The starting design is a nanobody modelled against a largely helical face of a DZIP3-like HEPN domain-containing protein from Mytilus, with all three CDR loops in contact.

Target: MAEGSSTESLFPTSSRTNFVRLGLVAEKELPNLLREILLKKEPPDLLEDHLHKNNFLTRIFNEREWEIIKNASTNQYSDFDIPLMYKIIRNLKLVHAPAGEWHNKIPPVGCDTGVGDDVQRIRWIWNDIIYMYRENVNLTDAELQNYFSFLHDIARRLEHFLEKPKQLVQIFKTIQTCQIDQEMEQRCLSWLKDLNESEKALNTGDVHRDYTGINNLEEPADLNLAEEAR

Starting nanobody: EVQLQASGGGLVQAGGSLRLSCAASGSNSYILAWAWYRQSPGKERELVAKSYFLGTKYADSVKGRFTISNDAAKNTVDLQMNSLKPEDTAVYYCNALLLYENPVDESIGEVWGQGTQVTVSS

Predicted starting complex, target first:
Amino acid sequence: MAEGSSTESLFPTSSRTNFVRLGLVAEKELPNLLREILLKKEPPDLLEDHLHKNNFLTRIFNEREWEIIKNASTNQYSDFDIPLMYKIIRNLKLVHAPAGEWHNKIPPVGCDTGVGDDVQRIRWIWNDIIYMYRENVNLTDAELQNYFSFLHDIARRLEHFLEKPKQLVQIFKTIQTCQIDQEMEQRCLSWLKDLNESEKALNTGDVHRDYTGINNLEEPADLNLAEEAR
Amino acid sequence: EVQLQASGGGLVQAGGSLRLSCAASGSNSYILAWAWYRQSPGKERELVAKSYFLGTKYADSVKGRFTISNDAAKNTVDLQMNSLKPEDTAVYYCNALLLYENPVDESIGEVWGQGTQVTVSS
Repeated sequence: MAEGSSTESLFPTSSRTNFVRLGLVAEKELPNLLREILLKKEPPDLLEDHLHKNNFLTRIFNEREWEIIKNASTNQYSDFDIPLMYKIIRNLKLVHAPAGEWHNKIPPVGCDTGVGDDVQRIRWIWNDIIYMYRENVNLTDAELQNYFSFLHDIARRLEHFLEKPKQLVQIFKTIQTCQIDQEMEQRCLSWLKDLNESEKALNTGDVHRDYTGINNLEEPADLNLAEEAR
Repeated sequence: EVQLQASGGGLVQAGGSLRLSCAASGSNSYILAWAWYRQSPGKERELVAKSYFLGTKYADSVKGRFTISNDAAKNTVDLQMNSLKPEDTAVYYCNALLLYENPVDESIGEVWGQGTQVTVSS
């Protein structure tokens, strides 16, 4: 780019940079938060056995998800995405459920500060970022600051839960203020494009909730895998 | 069986204000986003405003004049329309993006409310 700094700030440079910051959060840091929770609560080498303990759990994952699950012990959850990790955390009951429960359609409110509430917030924020990309949203500085306010609070609470003091908040502070170069922007936007194309293939045409493929098994209420076999 | 019921339309002079409201019934819906669209005669339906969990989007023609807000506990979305112009005359539709979640899979669908007429006289 031969146009110097004035072209970088012409328009809509701050809005595009702001959105790329959220894209970096969605690509790397939100998955990392859920991955840390998984690593703490679910040893990777036990995941597949735990999921095979009953027919309900074996049926809630598709073929692509099972291929990823089989690699958990090899790569320590490194190729797991937000939808898969959220699904595992919820269904293995790895953390105390959000105050509104997983099935409640109301997003967590400010006073709901459990780990399950923060897992829910991570999923809601991740959804926002993905859907705003699809809608080509212009993001103001004030809107960006509001997202990072939520992210800082989530990170602060999770530092305590994960026993990683002062490590997570600083990551989000850095992304909020760091310089975004052209390579970072291009990688982030390419990732969002690929993800959007993949999710479009999964989401089209299915508006029914259909449990007929589940042999009348109920979600196990007593499935407690919080105790780790170490 | 989520249904959306829109209200608040009417006739107003240019420069005036209206507030549209939309309520969802069918209490078990997971609403990812709310939107208002509008359609003028002979034109395609266009997005006016959209409200996500933390983010918003506005059409350029309404920025600074319209404000979308939602109340998740009440399952409602509102559109405050200020400084109305004759070109804002349209049928306004509320829309909700729903997440249907079951143990096996997730799916996304849209539901639409009935239109409500907004007429801005010059």

Numbering runs sequentially along each chain, without an antibody scheme. All structures and effects here are a model's predictions, plausible but untested by experiment.

In the binder's CDR2, Tyr52, Phe53 and Leu54 cover a hydrophobic target surface that includes Trp124, Ile125, Tyr131, Met132 and Tyr147, while Lys50 forms a salt bridge with target Glu135. Tyr30 of CDR1 hydrogen-bonds to target Trp124. In CDR3, Glu101 and Glu106 pair with target Arg90 and Arg123 respectively, and the stretch between them reaches target Tyr211 and Ile214.

The first mutant, K50Y/P103W, is predicted to diminish binding sharply. Tyrosine cannot reproduce the salt bridge to target Glu135, and tryptophan is much bulkier than the CDR3 proline that rested against target Phe56 and Ile214. Either could be responsible, but the nanobody cannot be placed reliably enough to read its new contacts.

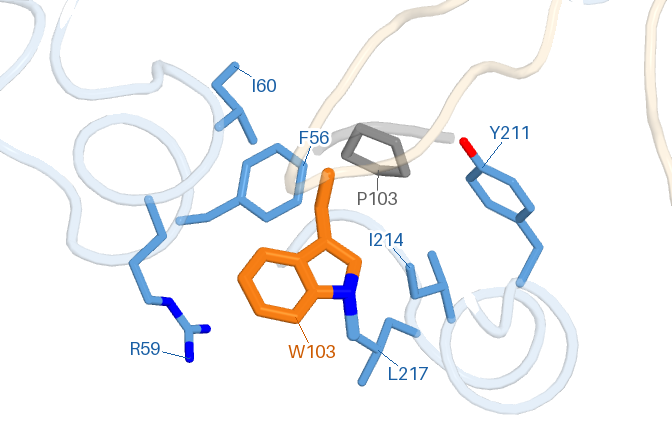
P103W near target Phe56 and Ile214, with the old side chain in gray, the new one in orange and target residues in blue. Dashes in these pictures mark polar contacts in a single prediction; only those that persist from model to model count as bonds in the text.

With N28R/I108M, the modelled interface deteriorates. Position 28 in CDR1 only grazes the target as either residue, while position 108 in CDR3 moves from target Asn203 to Tyr131. The nanobody shifts, and the hydrogen bonds it loses, including the one from its Thr56 to target Glu143, may outweigh those it gains.

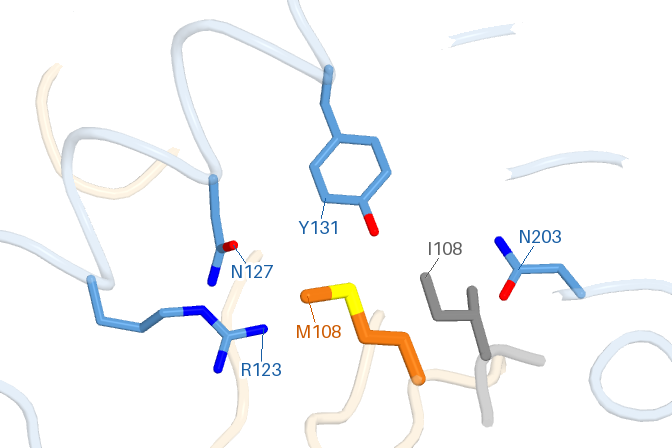
I108M with target Tyr131 and Asn203.

N102K/E106Y, both in CDR3, is expected to reduce affinity. Binder Asn102 lay against target Tyr211, and Glu106 paired with target Arg123. Their replacements hardly reach the target in the altered pose, so the likely cost is giving up useful contacts for little in return.

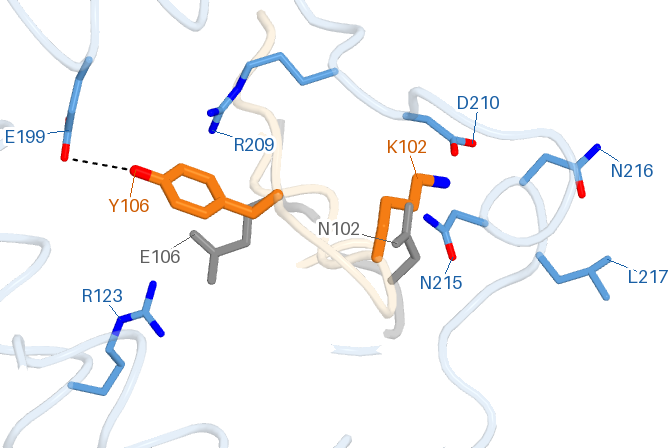
N102K/E106Y with target Arg123, Glu199 and Leu217.

Y30F/K50Q is predicted to be very harmful. Phenylalanine lacks the hydroxyl of binder Tyr30, which was hydrogen-bonded to target Trp124, and glutamine has no charge to offer target Glu135. No dependable pose emerges. Both mutants that replace binder Lys50 end this way, which suggests that its salt bridge matters, though neither tests it alone.

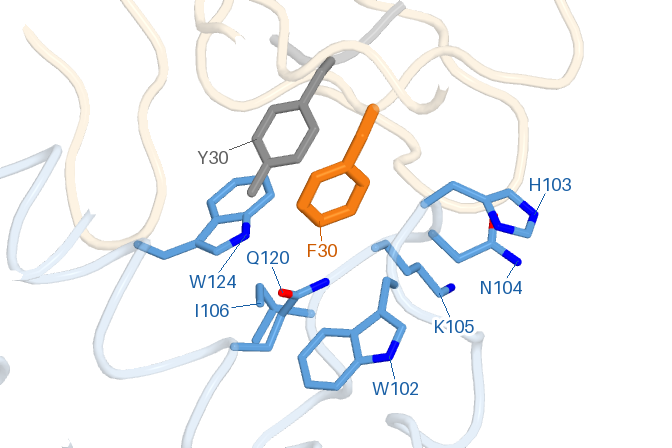
Y30F beside target Lys105 and Trp124.

For G55F/N102L, the prediction is diminished binding. Gly55 in CDR2 used its backbone to hydrogen-bond to target Tyr147, whereas phenylalanine spreads over that residue and nearby Met132, Val137 and Leu139 without the bond. Binder Leu102 keeps the contact with target Tyr211. The pose moves, so the ring may gain its packing by displacing a closely fitted loop.

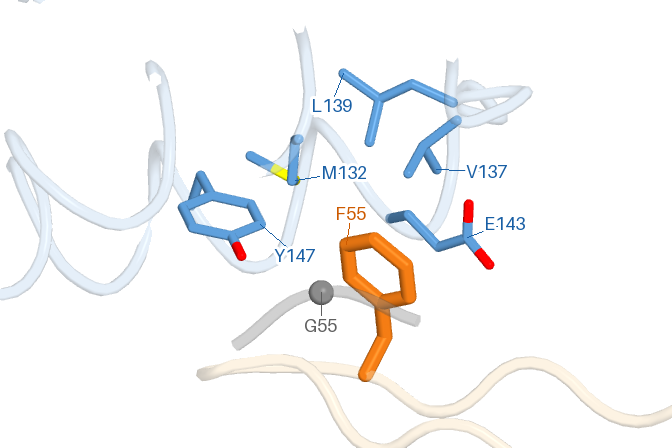
G55F among target Met132, Val137, Leu139, Glu143 and Tyr147.

The modelled interface deteriorates severely with Y52I/S107D. Binder Tyr52 lay across target Tyr131, Met132 and Val137, and Ser107 in CDR3 only brushed target Asp206. The mutant has no trustworthy placement, but a short, branched isoleucine is plausibly a poor substitute for a broad ring on this patch.

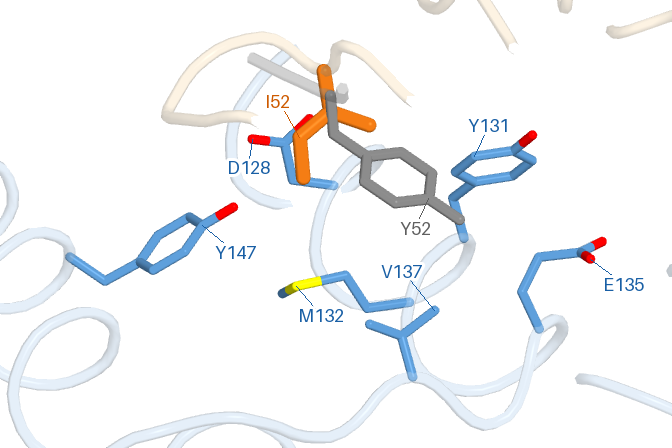
Y52I with target Tyr131, Met132 and Val137.

L54G/S107D is expected to lower affinity. Glycine keeps the backbone hydrogen bond to target Asp128 but abandons leucine's contacts with target Ile125, Tyr147 and Phe150. The nanobody shifts and its Asp107 finds a salt bridge with target Arg209, apparently too little to repay the lost hydrophobic burial.

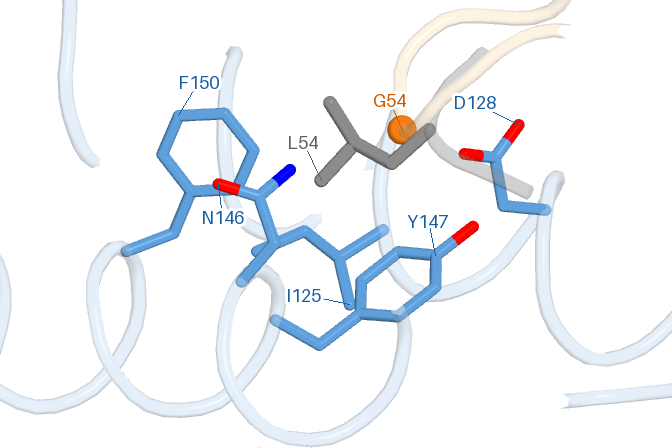
L54G with target Ile125, Asp128, Tyr147 and Phe150.

G55A/E106I is predicted to be harmful. Alanine touches target Glu143 but lacks glycine's backbone bond to target Tyr147. Isoleucine still lies against target Arg123, without glutamate's complementary charge. Each mutation trades a polar interaction for simple contact, and either could explain the decline.

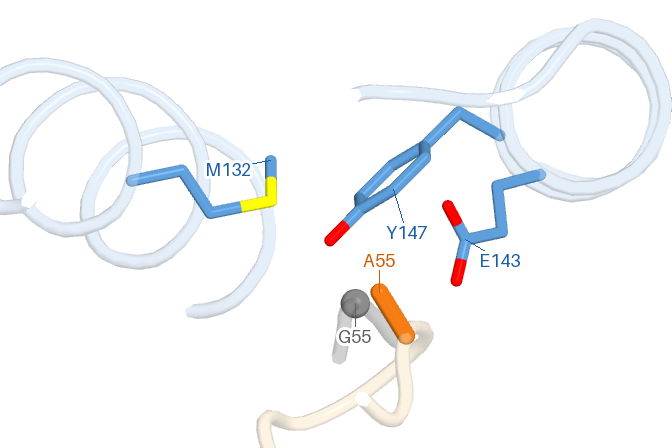
G55A near target Met132, Glu143 and Tyr147.

Affinity is expected to fall with T56S/E101H. Although serine retains a hydroxyl, it does not hold threonine's hydrogen bond from CDR2 to target Glu143. Histidine still hydrogen-bonds to target Arg90 but, being mostly neutral, is probably a poorer partner than glutamate. The pose also changes, costing binder Gly55 its backbone bond.

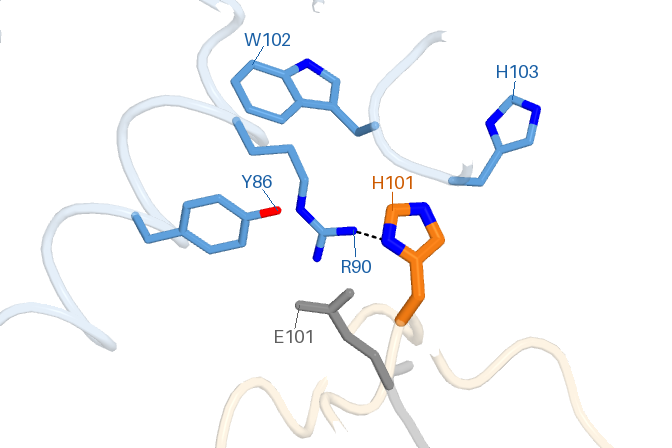
E101H with target Arg90 and His103.

With S29A/I108V, the modelled interface improves, and this becomes the best design so far. Position 29 in CDR1 skims target Lys105 before and after. The smaller Val108 lets go of target Asn203 and sits lightly by target Tyr131, which binder Leu97 now contacts. That may help, though the contacts offer no clear explanation. Binder Tyr30 loses its hydrogen bond to target Trp124, so that bond appears dispensable. Both mutations carry forward.

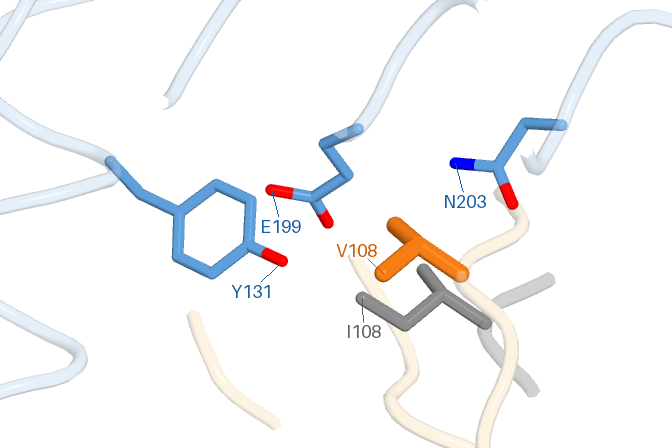
I108V with target Tyr131, Glu199 and Asn203.

On that background, F53Y/Y100K is predicted to diminish binding. Binder Tyr53 keeps the ring's contacts and adds a hydrogen bond to the backbone of target Pro108, while Lys100 in CDR3 makes only glancing contact where tyrosine had no steady partner. However, the nanobody shifts, and its Gly55, Thr56 and Lys57 all lose hydrogen bonds. Accommodating the hydroxyl may pull the rest of CDR2 out of place.

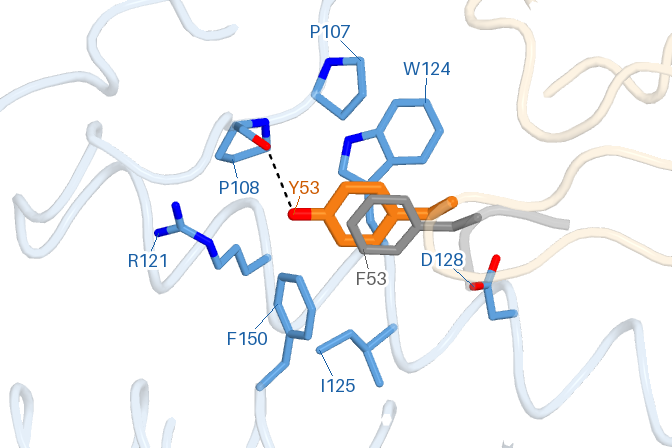
F53Y with target Pro107, Pro108, Trp124 and Ile125.

I31L/S107G is expected to reduce affinity greatly. Position 31 in CDR1 stays at the fringe of target Trp124, and position 107 loses just a faint contact with target Asn203. These local changes do not explain so large a drop. Altered loop shape or flexibility might, since the pose moves and binder Thr56 and Lys57 again lose hydrogen bonds.

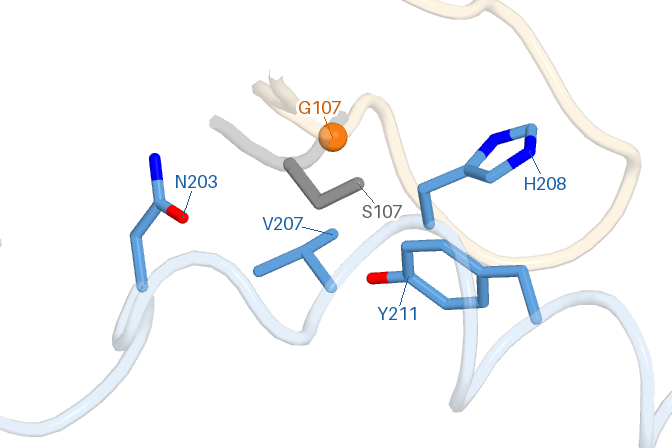
S107G near target Asn203, Val207, His208 and Tyr211.

Y52F/F53W is predicted to boost binding. Binder Phe52 retains tyrosine's contacts with target Tyr131, Met132 and Val137 and also meets Glu135, so the hydroxyl seems unnecessary. Binder Trp53 stays against target Pro107, Trp124 and Ile125, keeps the backbone bond to Asp128 and extends to Phe150. The larger ring probably fills this hydrophobic site better, even though binder Leu54 loses touch with target Ile125. The effects cannot be separated, and both mutations join the best design so far.

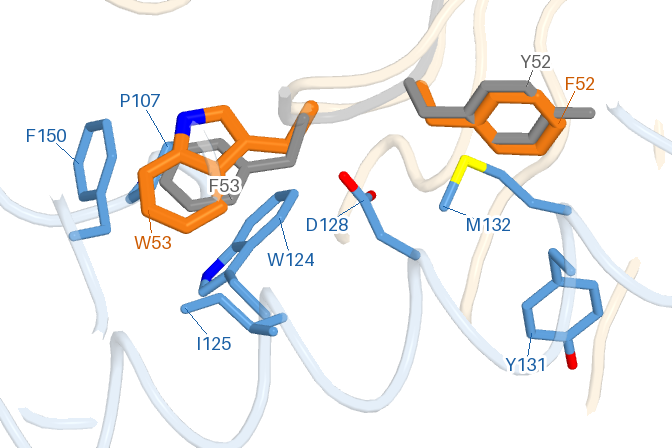
Y52F/F53W with target Pro107, Trp124, Ile125, Tyr131, Met132 and Phe150.

Adding N102R/V104P is expected to enhance affinity. Binder Arg102 stays on target Tyr211. Pro104 preserves valine's backbone bond to target Lys87 and its contact with Ile60, and also reaches target Phe61 and Asn62. Both positions leave target Ile214 as the pose adjusts, and binder Pro103 settles against target Ile60. Proline may stiffen CDR3 in a shape that suits this surface, though arginine could contribute too. The pair is kept.

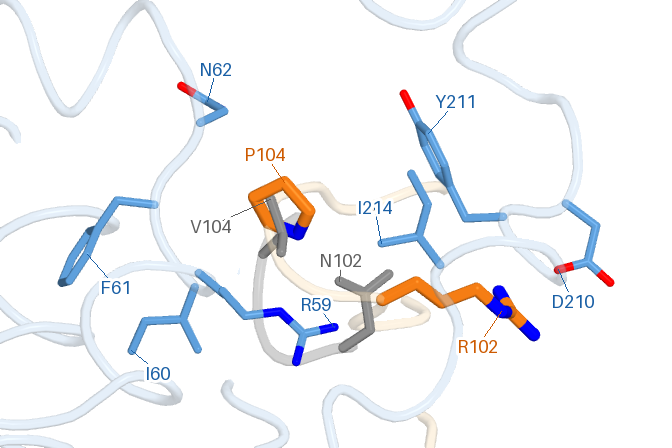
N102R/V104P with target Ile60, Phe61, Asn62, Tyr211 and Ile214.

A29T/L54Q makes the modelled interface deteriorate markedly relative to the best design so far. Threonine, like alanine, scarcely meets target Lys105. Glutamine remains against target Tyr147 and Phe150 and hydrogen-bonds to Asn146 and Tyr147, but the pose shifts and leucine's backbone bond to target Asp128 disappears. That loss, along with placing a polar amide against aromatic rings, is the likelier cause.

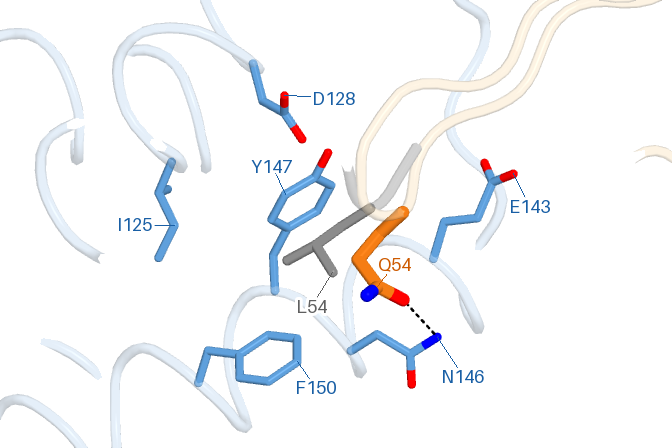
L54Q with target Asp128, Asn146, Tyr147 and Phe150.

The best design overall carries S29A/Y52F/F53W/N102R/V104P/I108V. It has a confidently modelled interface and is predicted to bind far better than the start.

Final nanobody: EVQLQASGGGLVQAGGSLRLSCAASGSNAYILAWAWYRQSPGKERELVAKSFWLGTKYADSVKGRFTISNDAAKNTVDLQMNSLKPEDTAVYYCNALLLYERPPDESVGEVWGQGTQVTVSS

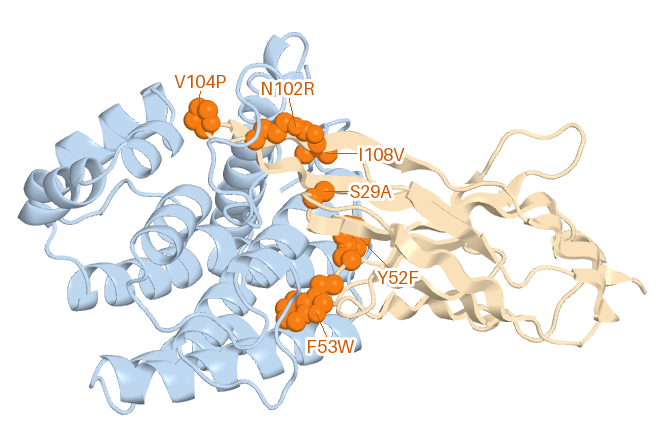
The whole final complex, with the target in pale blue, the binder in pale orange and side chains that differ from the start as orange spheres.

For this target, the predictions favor a hydrophobic CDR2 held in place by polar contacts, with the caveat that every mutation was tested in a pair. Binder position 52 suits an aromatic ring over target Tyr131 and Met132, position 53 a tryptophan reaching from target Trp124 to Phe150, and position 54 a leucine against target Tyr147. Around them, the better designs retain backbone bonds to target Asp128, a glycine at 55, Lys50 paired with target Glu135 and Thr56 bonded to target Glu143.

In CDR3, the favored combination is Glu101 facing target Arg90, Arg102 along target Tyr211, prolines at 103 and 104 by target Ile60, and a compact valine at 108 by target Tyr131. Binder Glu106 and Ser107 look best left alone, although neither is a main contact in the final model. The predictions argue against removing the charge at binder position 50, losing the ring at 52, making 54 tiny or polar, or enlarging 55. They also discourage accepting a new local contact at the price of the hydrogen bonds that seat CDR2.